Target, a cytochrome c from a Burkholderiales bacterium: MRSVFLALALGSALCAAPAWGQFAKPEIAVQYRQAAMFLMANHMQRIKGELDYSKPNLDVIRASTALIDTLKTLPFEAFVEGTAEVGDSAAKPEIWTEQERFKKLAGEMQDRVAKLNDAARSGDVAAIRSAFGEAGKACKSCHDDYRRKK

Starting minibinder, 65 residues: MSHTEKVLRALLTELKSIKEKKVDDKFDDMISFAEALLEDAKKGIPVSKESILKIMQFAAKLFKQ

This is the structural model for those sequences.
């Protein structure tokens, strides 16, 4: 009985680690992924606005694709289990029961974002339009499966 | 260059590029905050996710203007 009490006390102290990975609170994880996604989406909209012109501004496009390419992994740092219902999260719980598919779609999106950035660096507007469409489809695929309706 | 350093450089570039909108002291304060974090990242000092979040949230507000 004394050893059991000591084990329970030590176990309680050892279980003080944060429950939400790198995030002190689950609300912070939700806010983090939403902020990263919002910035990426806004810059995708900026690129689309430029591509609607007959002569897109390549400097604007390149700045936006570089930012999106740099941020592309940040949302996925913050899909911490237990946060589907936290705050105003729109994440479906299937993210955590279908992790392999979720990670596959995330990787496909990140790859297409990288290709969009490469196309922007080349200056080939037709290549940029094509890569933008593919990146947009990858974003939609993940959202259709893993984001709750507005 | 660490991924954190790349992220901070990209966010600083974004903040500086929209400073032309003549917004108040809060741009300069946020730029200074991000620059201090970048110096920490260069030295290998950990940068918190809450600090990165603060910068991202500020930048995100600028698209609602």
């Amino acid at each position: 009985m004394r050893s059991v009490f000591l084990a329970l006390a030590l176990g309680s102290a050892l279980c003080a680690a944060p429950a939400w990975g790198q995030f002190a609170k689950p609300e912070i994880a939700v806010q983090y992924r939403q902020a990263a996604m919002f910035l990426m989406a806004n810059h995708m909209q900026r690129i689309k606005g430029e591509l609607d012109y007959s002569k897109p501004n390549l400097d604007v496009i390149r700045a936006s694709t570089a930012l999106i390419d740099t941020l592309k992994t940040l949302p996925f740092e913050a899909f911490v289990e237990g946060t589907a219902e936290v705050g105003d999260s729109a994440a479906k719980p299937e993210i955590w029961t279908e992790q392999e598919r979720f990670k596959k779609l995330a990787g496909e999106m990140q790859d297409r974002v990288a290709k969009l950035n490469d196309a922007a660096r080349s200056g080939d507007v037709a290549a940029i339009r094509s890569a933008f469409g593919e990146a947009g489809k990858a974003c939609k695929s993940c959202h259709d499966d893993y984001r709750r309706k507005k | 260059m660490s991924h954190t350093e790349k992220v901070l450089r990209a966010l600083l570039t974004e903040l500086k590029s929209i400073k032309e909108k003549k917004v108040d002291d809060k741009f300069d304060d946020m730029i200074s905050f991000a620059e201090a974090l970048l110096e920490d990242a260069k030295k290998g000092i950990p940068v918190s996710k809450e600090s990165i979040l603060k910068i991202m949230q500020f930048a995100a507000k600028l698209f609602k203007q």

The site is mostly helical. The binder's third helix lies along target Tyr32, Ala35, Phe38 and Leu39, while its first helix meets target His43, Leu67, Thr70 and Leu74. All structures and outcomes here come from computation, not measurement. Each step edits the best design so far, called the reference.

Should I prioritize K49D+E50Y+M56F when choosing binders to make? No, predicted binding falls sharply. Binder Lys49 normally forms a salt bridge with target Glu77, which aspartate might repel. The variant cannot be placed reliably, however, so its contacts are unknown and no single edit takes the blame.

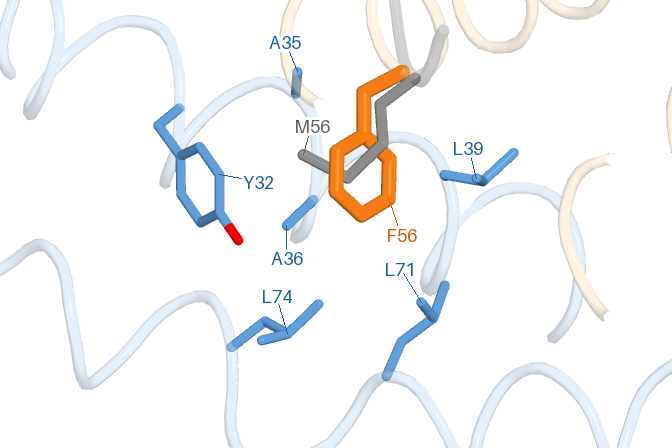
M56F is shown with the old side chain gray, the new one orange, and target residues, including Tyr32, Leu39 and Leu74, blue. These views use one predicted model apiece and draw its polar contacts as dashes; the text follows the consensus of the predictions, so the two can differ.

Is M56F alone positive, negative or null for affinity? Negative, the prediction says. Binder Met56 nestles among target Tyr32, Ala35, Ala36, Leu39 and Leu74. Phenylalanine keeps these neighbors and adds target Leu71, but a rigid ring may fit the hollow less comfortably than flexible methionine.

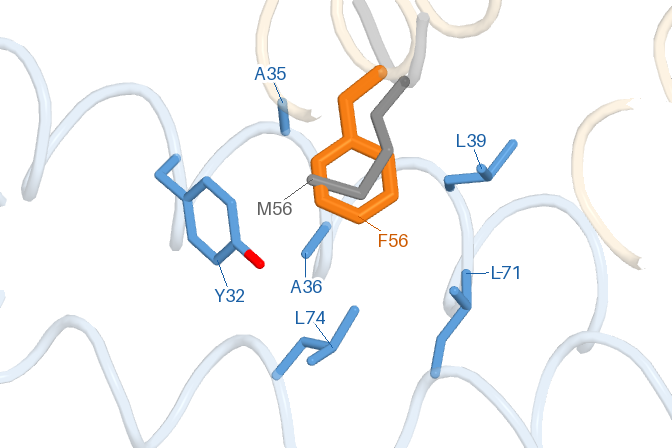
M56F is shown among target Tyr32, Leu39, Leu71 and Leu74.

Would swapping the reference for E14Y+E50D+I52G improve our hit? No, a large setback is predicted. Tyrosine at binder position 14 rests against target His43 without glutamate's hydrogen bond, and Gly52 gives up isoleucine's contact with target Tyr32. Either loss could matter, while binder position 50 stays peripheral.

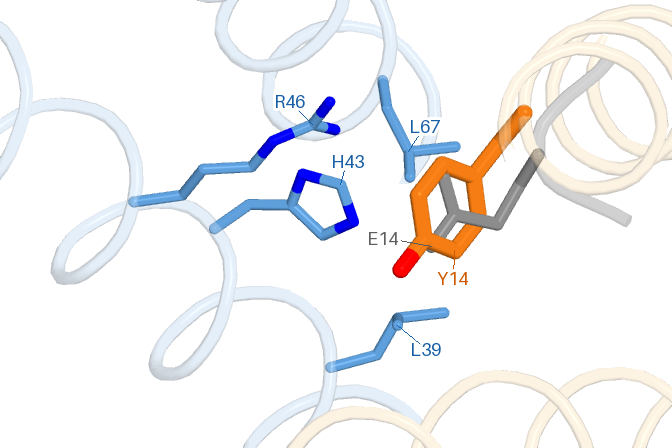
E14Y is shown beside target His43 and Leu67.

Does A60V deserve priority? Yes, predicted binding rises, and this becomes the reference. In the binder's third helix, alanine touches target Phe38 and Leu39, and valine also reaches Ala35. The slightly larger side chain probably fills spare room on this nonpolar patch.

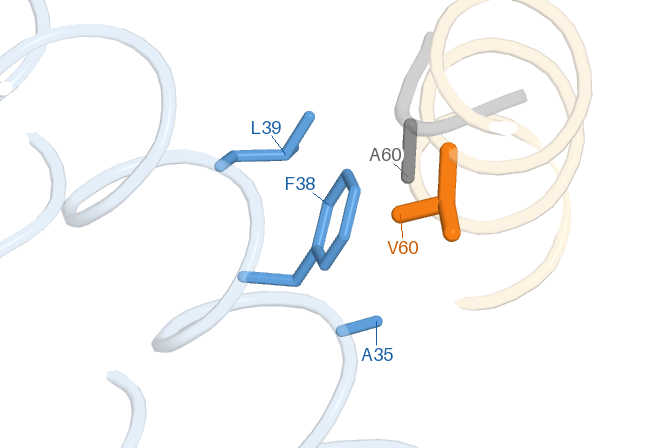
A60V is shown against target Ala35, Phe38 and Leu39.

How does A10Q rate for affinity? Null, by prediction, so the reference stands. Alanine in the first helix touches only target Thr70, whereas glutamine extends to Ala66 and Leu67 as well. The wider contact brings no evident benefit.

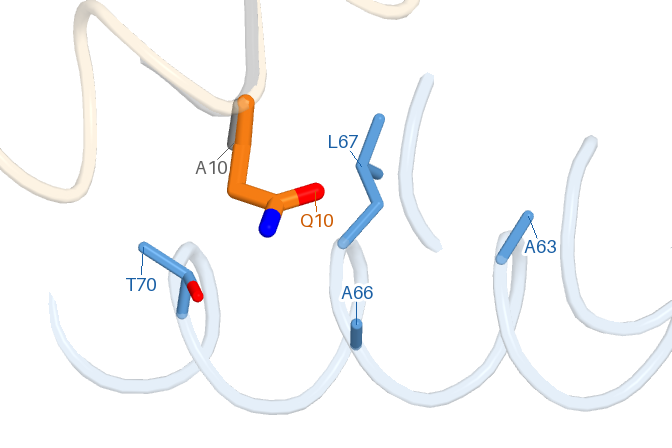
A10Q is shown near target Ala66, Leu67 and Thr70.

Would switching to E50D improve the hit? No, it is modelled as a lateral change and is not kept. Glutamate only grazes target Ala24 and Ile28, and aspartate grazes just Ile28, so shortening this side chain probably disturbs little.

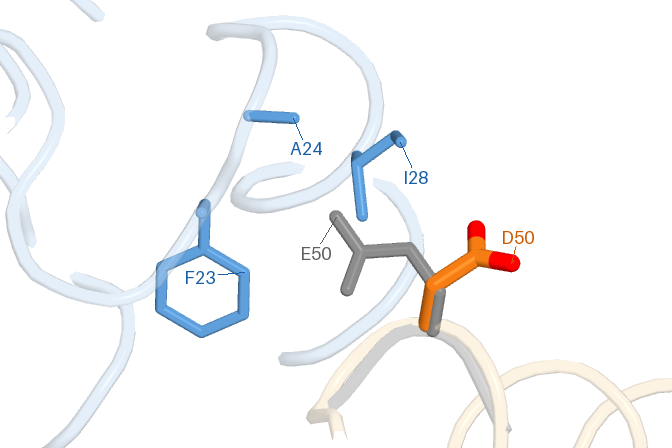
E50D is shown near target Phe23, Ala24 and Ile28.

Should V7Q move up the queue? No, expected binding falls. Glutamine in the first helix keeps valine's contact with target Leu74 and adds a hydrogen bond to target Glu77. But binder His3 and Met56 both lose Leu74, suggesting that the longer, polar side chain unsettles the surrounding packing.

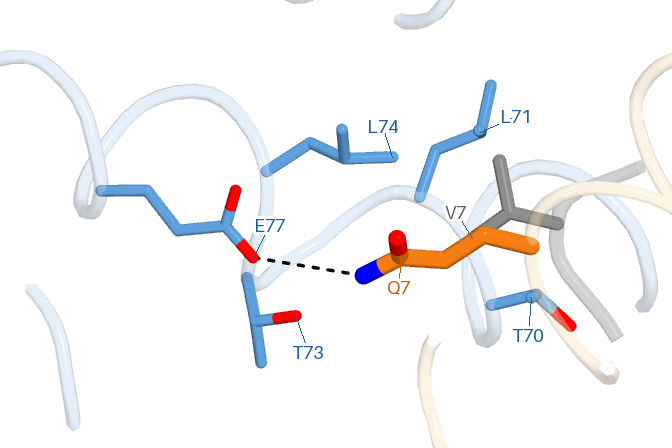
V7Q is shown with target Leu74 and Glu77.

Is A10F+K49Q+M56F positive, negative or null? Strongly negative for predicted affinity. Binder Gln49 trades the salt bridge with target Glu77 for a hydrogen bond to target Tyr32. Binder Phe56 touches target Leu71 in place of Leu74, and binder Phe10 spreads from target Thr70 to Ala66 and Leu67. M56F is unfavorable alone, and the missing charge pair may add to the cost.

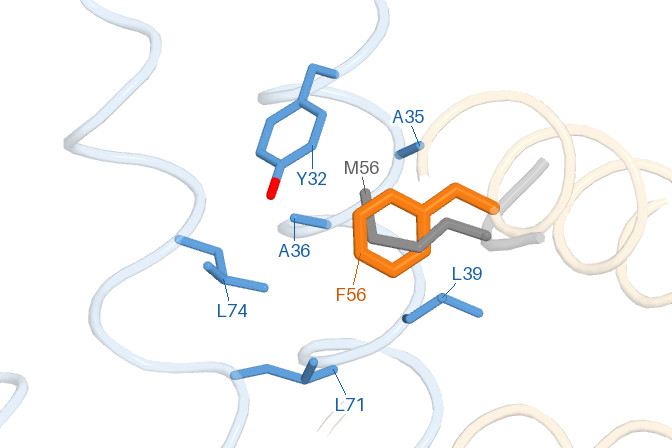
M56F is shown with target Tyr32, Ala35, Leu71 and Leu74.

Would H3E+I45K+V60I make a better hit than the reference? No, a setback is predicted. Binder Glu3 loses histidine's hydrogen bond to target Thr73 and its contact with Leu74. Binder Ile60 keeps valine's partners, and loop position 45 has no lasting contact either way. The loss at position 3 is a plausible cause, though it is not isolated.

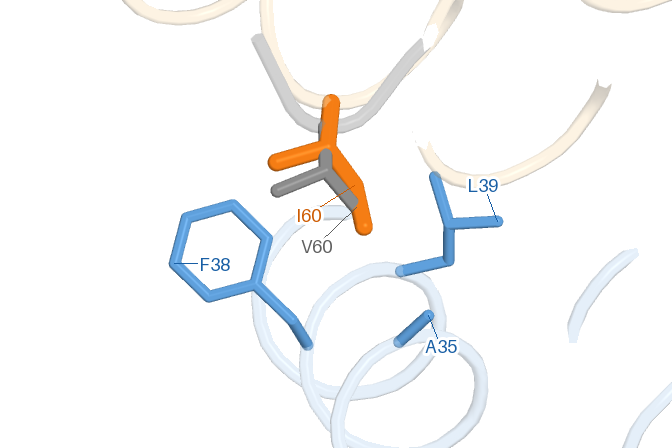
V60I is shown against target Ala35, Phe38 and Leu39.

Is L53Y+V60S+F63Y one to prioritize? No, computed binding drops steeply. Binder Tyr53 and Tyr63 gain hydrogen bonds to target Gln31 and Arg46, respectively. However, position 53 leaves target Ile28, and serine at 60 loses target Ala35 and Leu39. The new polar contacts apparently cannot replace that nonpolar packing.

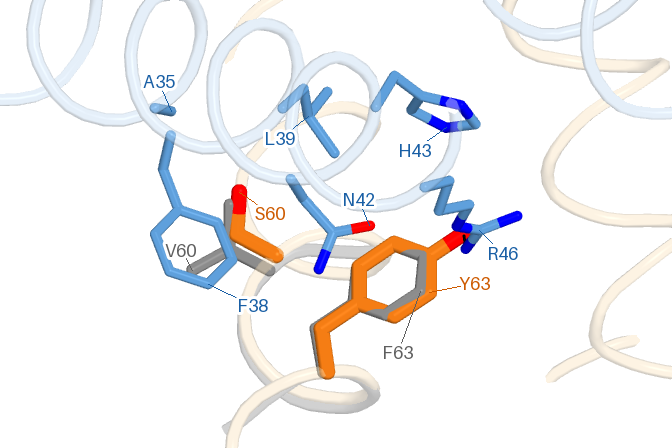
F63Y and V60S are shown with target Phe38, Leu39, Asn42 and Arg46.

What rating does V7G earn for affinity? Strongly negative, as modelled. Glycine loses valine's hold on target Leu74 and merely brushes Thr70, while binder His3 and Met56 also part from Leu74. Removing the side chain probably leaves a gap and may loosen the helix.

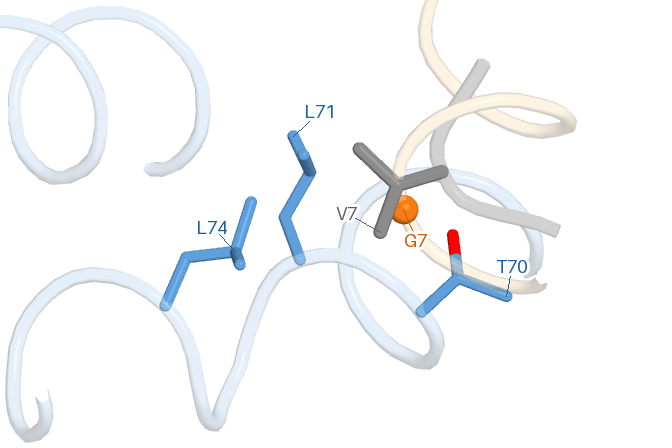
V7G is shown near target Thr70, Leu71 and Leu74.

Would trading the reference for H3M+A10N+K64I help? No, a major setback is expected. Binder Met3 loses histidine's contacts with target Thr73 and Leu74. Binder Asn10 hydrogen-bonds to target Thr70, where alanine simply rested, and binder Ile64 touches target Phe38 as lysine did. Suspicion again falls on position 3, without proof.

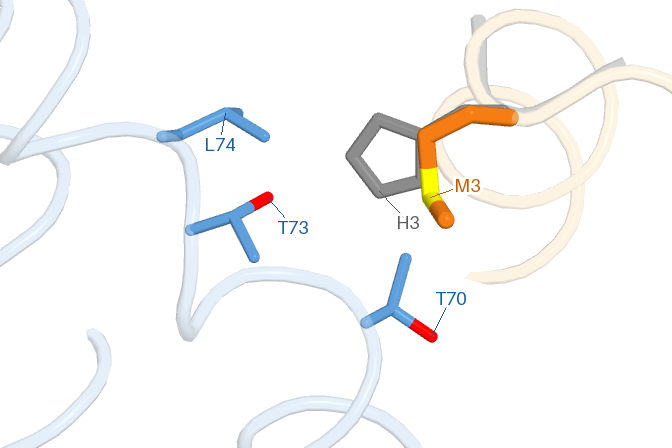
H3M is shown beside target Thr70, Thr73 and Leu74.

Should I favor making E14M+K49I+L53N? No, predicted binding is far weaker. Binder Met14 loses the hydrogen bond to target His43, binder Ile49 the salt bridge to target Glu77, and binder Asn53 the contacts with target Ile28 and Gln31. Their shares of the cost cannot be separated.

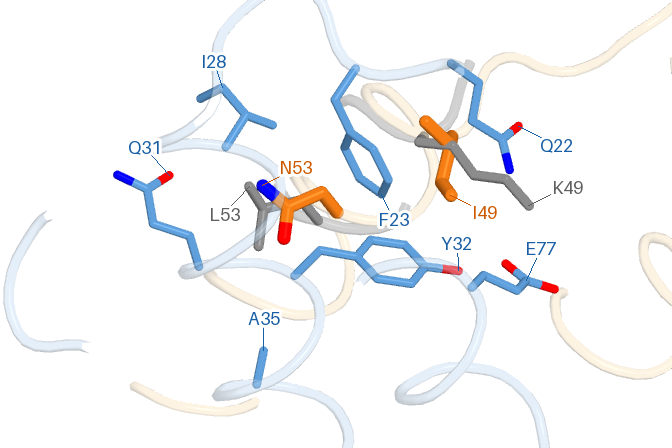
K49I and L53N are shown with target Phe23, Ile28, Tyr32 and Glu77.

Is V7A positive, negative or null? Negative for computed affinity. Alanine still touches target Leu74, as valine does, but binder Met56 no longer reaches it. Valine's extra bulk seems to hold this cluster together.

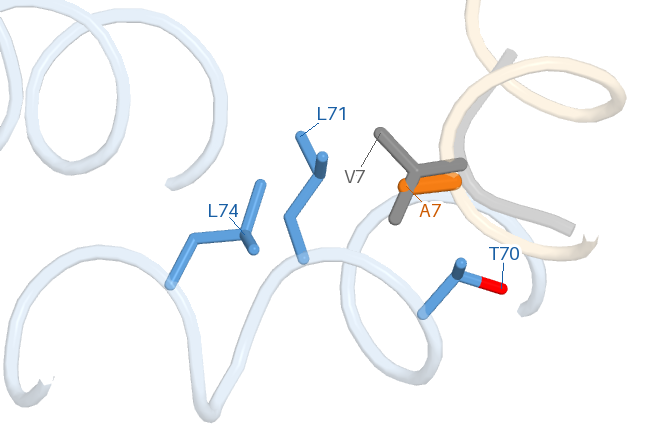
V7A is shown near target Thr70, Leu71 and Leu74.

Would V7S+V60W+F63Y improve on the reference? No, the prediction is a large setback. Binder Ser7 only skims target Leu74, and binder Trp60 loses target Leu39, perhaps being too bulky for valine's place. Binder Tyr63 leaves target Phe38 and hydrogen-bonds to Arg46. The result fits the other substitutions at position 7, although each edit may contribute.

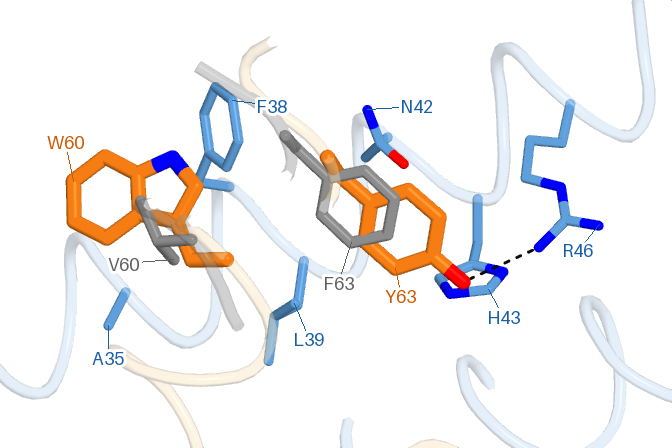
F63Y and V60W are shown with target Ala35, Phe38, Leu39 and Arg46.

Does A10Q+E14Q+D25P deserve priority? Yes, predicted binding rises, and all three edits join A60V in the reference. Binder Gln10 adds target Ala66 and Leu67 to its Thr70 contact. Binder Gln14 keeps the hydrogen bond to target His43 and leans on Leu67. Binder position 25 remains off the interface, where proline might stiffen its loop. Since A10Q alone changes little, the gain probably involves the other edits or the combination.

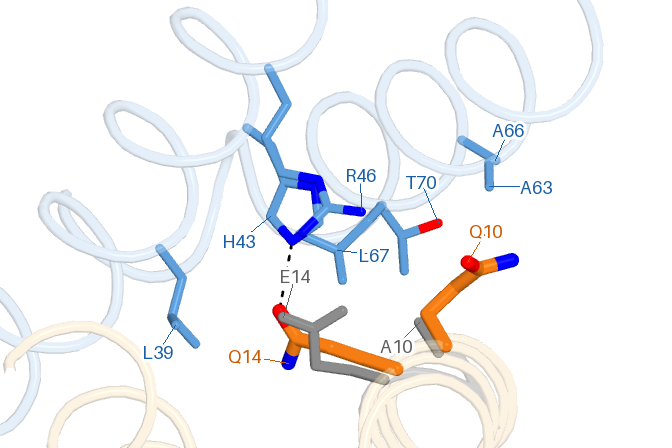
A10Q and E14Q are shown with target His43, Ala66, Leu67 and Thr70.

How does F63L rate for affinity? Positive, by prediction, and it is carried forward. Near the end of the third helix, phenylalanine touches target Phe38, Leu39 and Asn42, while leucine keeps only Phe38. Elsewhere, binder Leu11 gains target Leu71 and binder Ala59 loses target Leu39. The helices may settle differently, but the contacts do not clearly explain the gain.

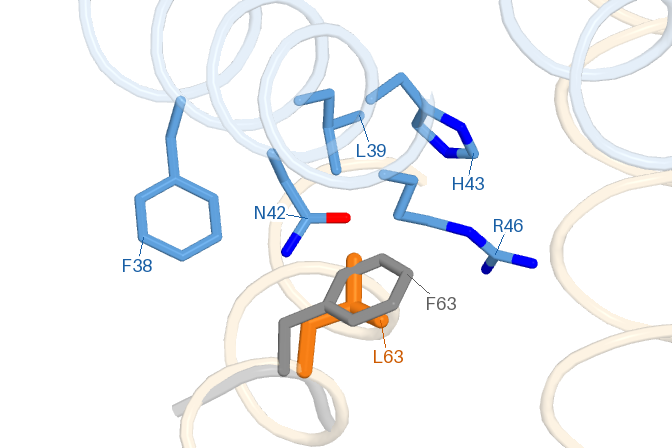
F63L is shown beside target Phe38, Leu39 and Asn42.

The best design overall, A10Q+E14Q+D25P+A60V+F63L, has a confidently modelled interface and is predicted to bind far better than the start: MSHTEKVLRQLLTQLKSIKEKKVDPKFDDMISFAEALLEDAKKGIPVSKESILKIMQFAVKLLKQ

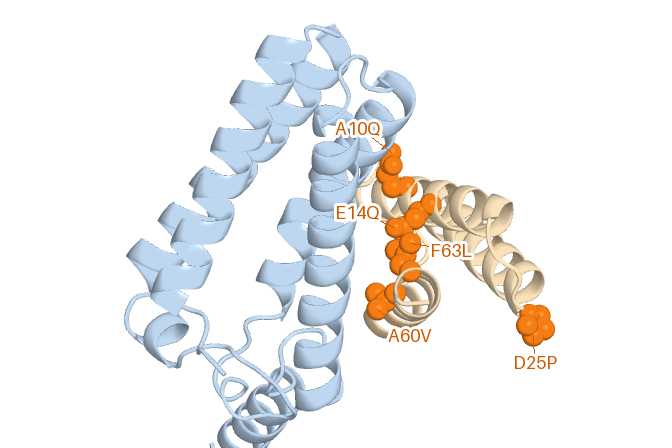
The whole final complex is shown with the target pale blue, the binder pale orange, and side chains that differ from the start as orange spheres.

What does this target want from a binder? The predictions favor closely fitted, nonaromatic hydrophobic side chains: binder Val7 against target Leu74, Met56 between target Tyr32 and Leu74, Val60 over target Ala35, Phe38 and Leu39, and Leu63 on target Phe38. Binder Ile52 and Leu53 also cover target Tyr32, though they are only tested in combinations.

Around that core, with the same caveat, the predictions favor binder His3 hydrogen-bonded to target Thr73, Gln14 hydrogen-bonded to target His43, and Lys49 paired with target Glu77. The binder tolerates glutamine at 10 and aspartate at 50. The predictions disfavor a smaller or polar residue at 7, phenylalanine at 56, and combinations that put serine or tryptophan at 60 or sacrifice nonpolar packing for extra hydrogen bonds.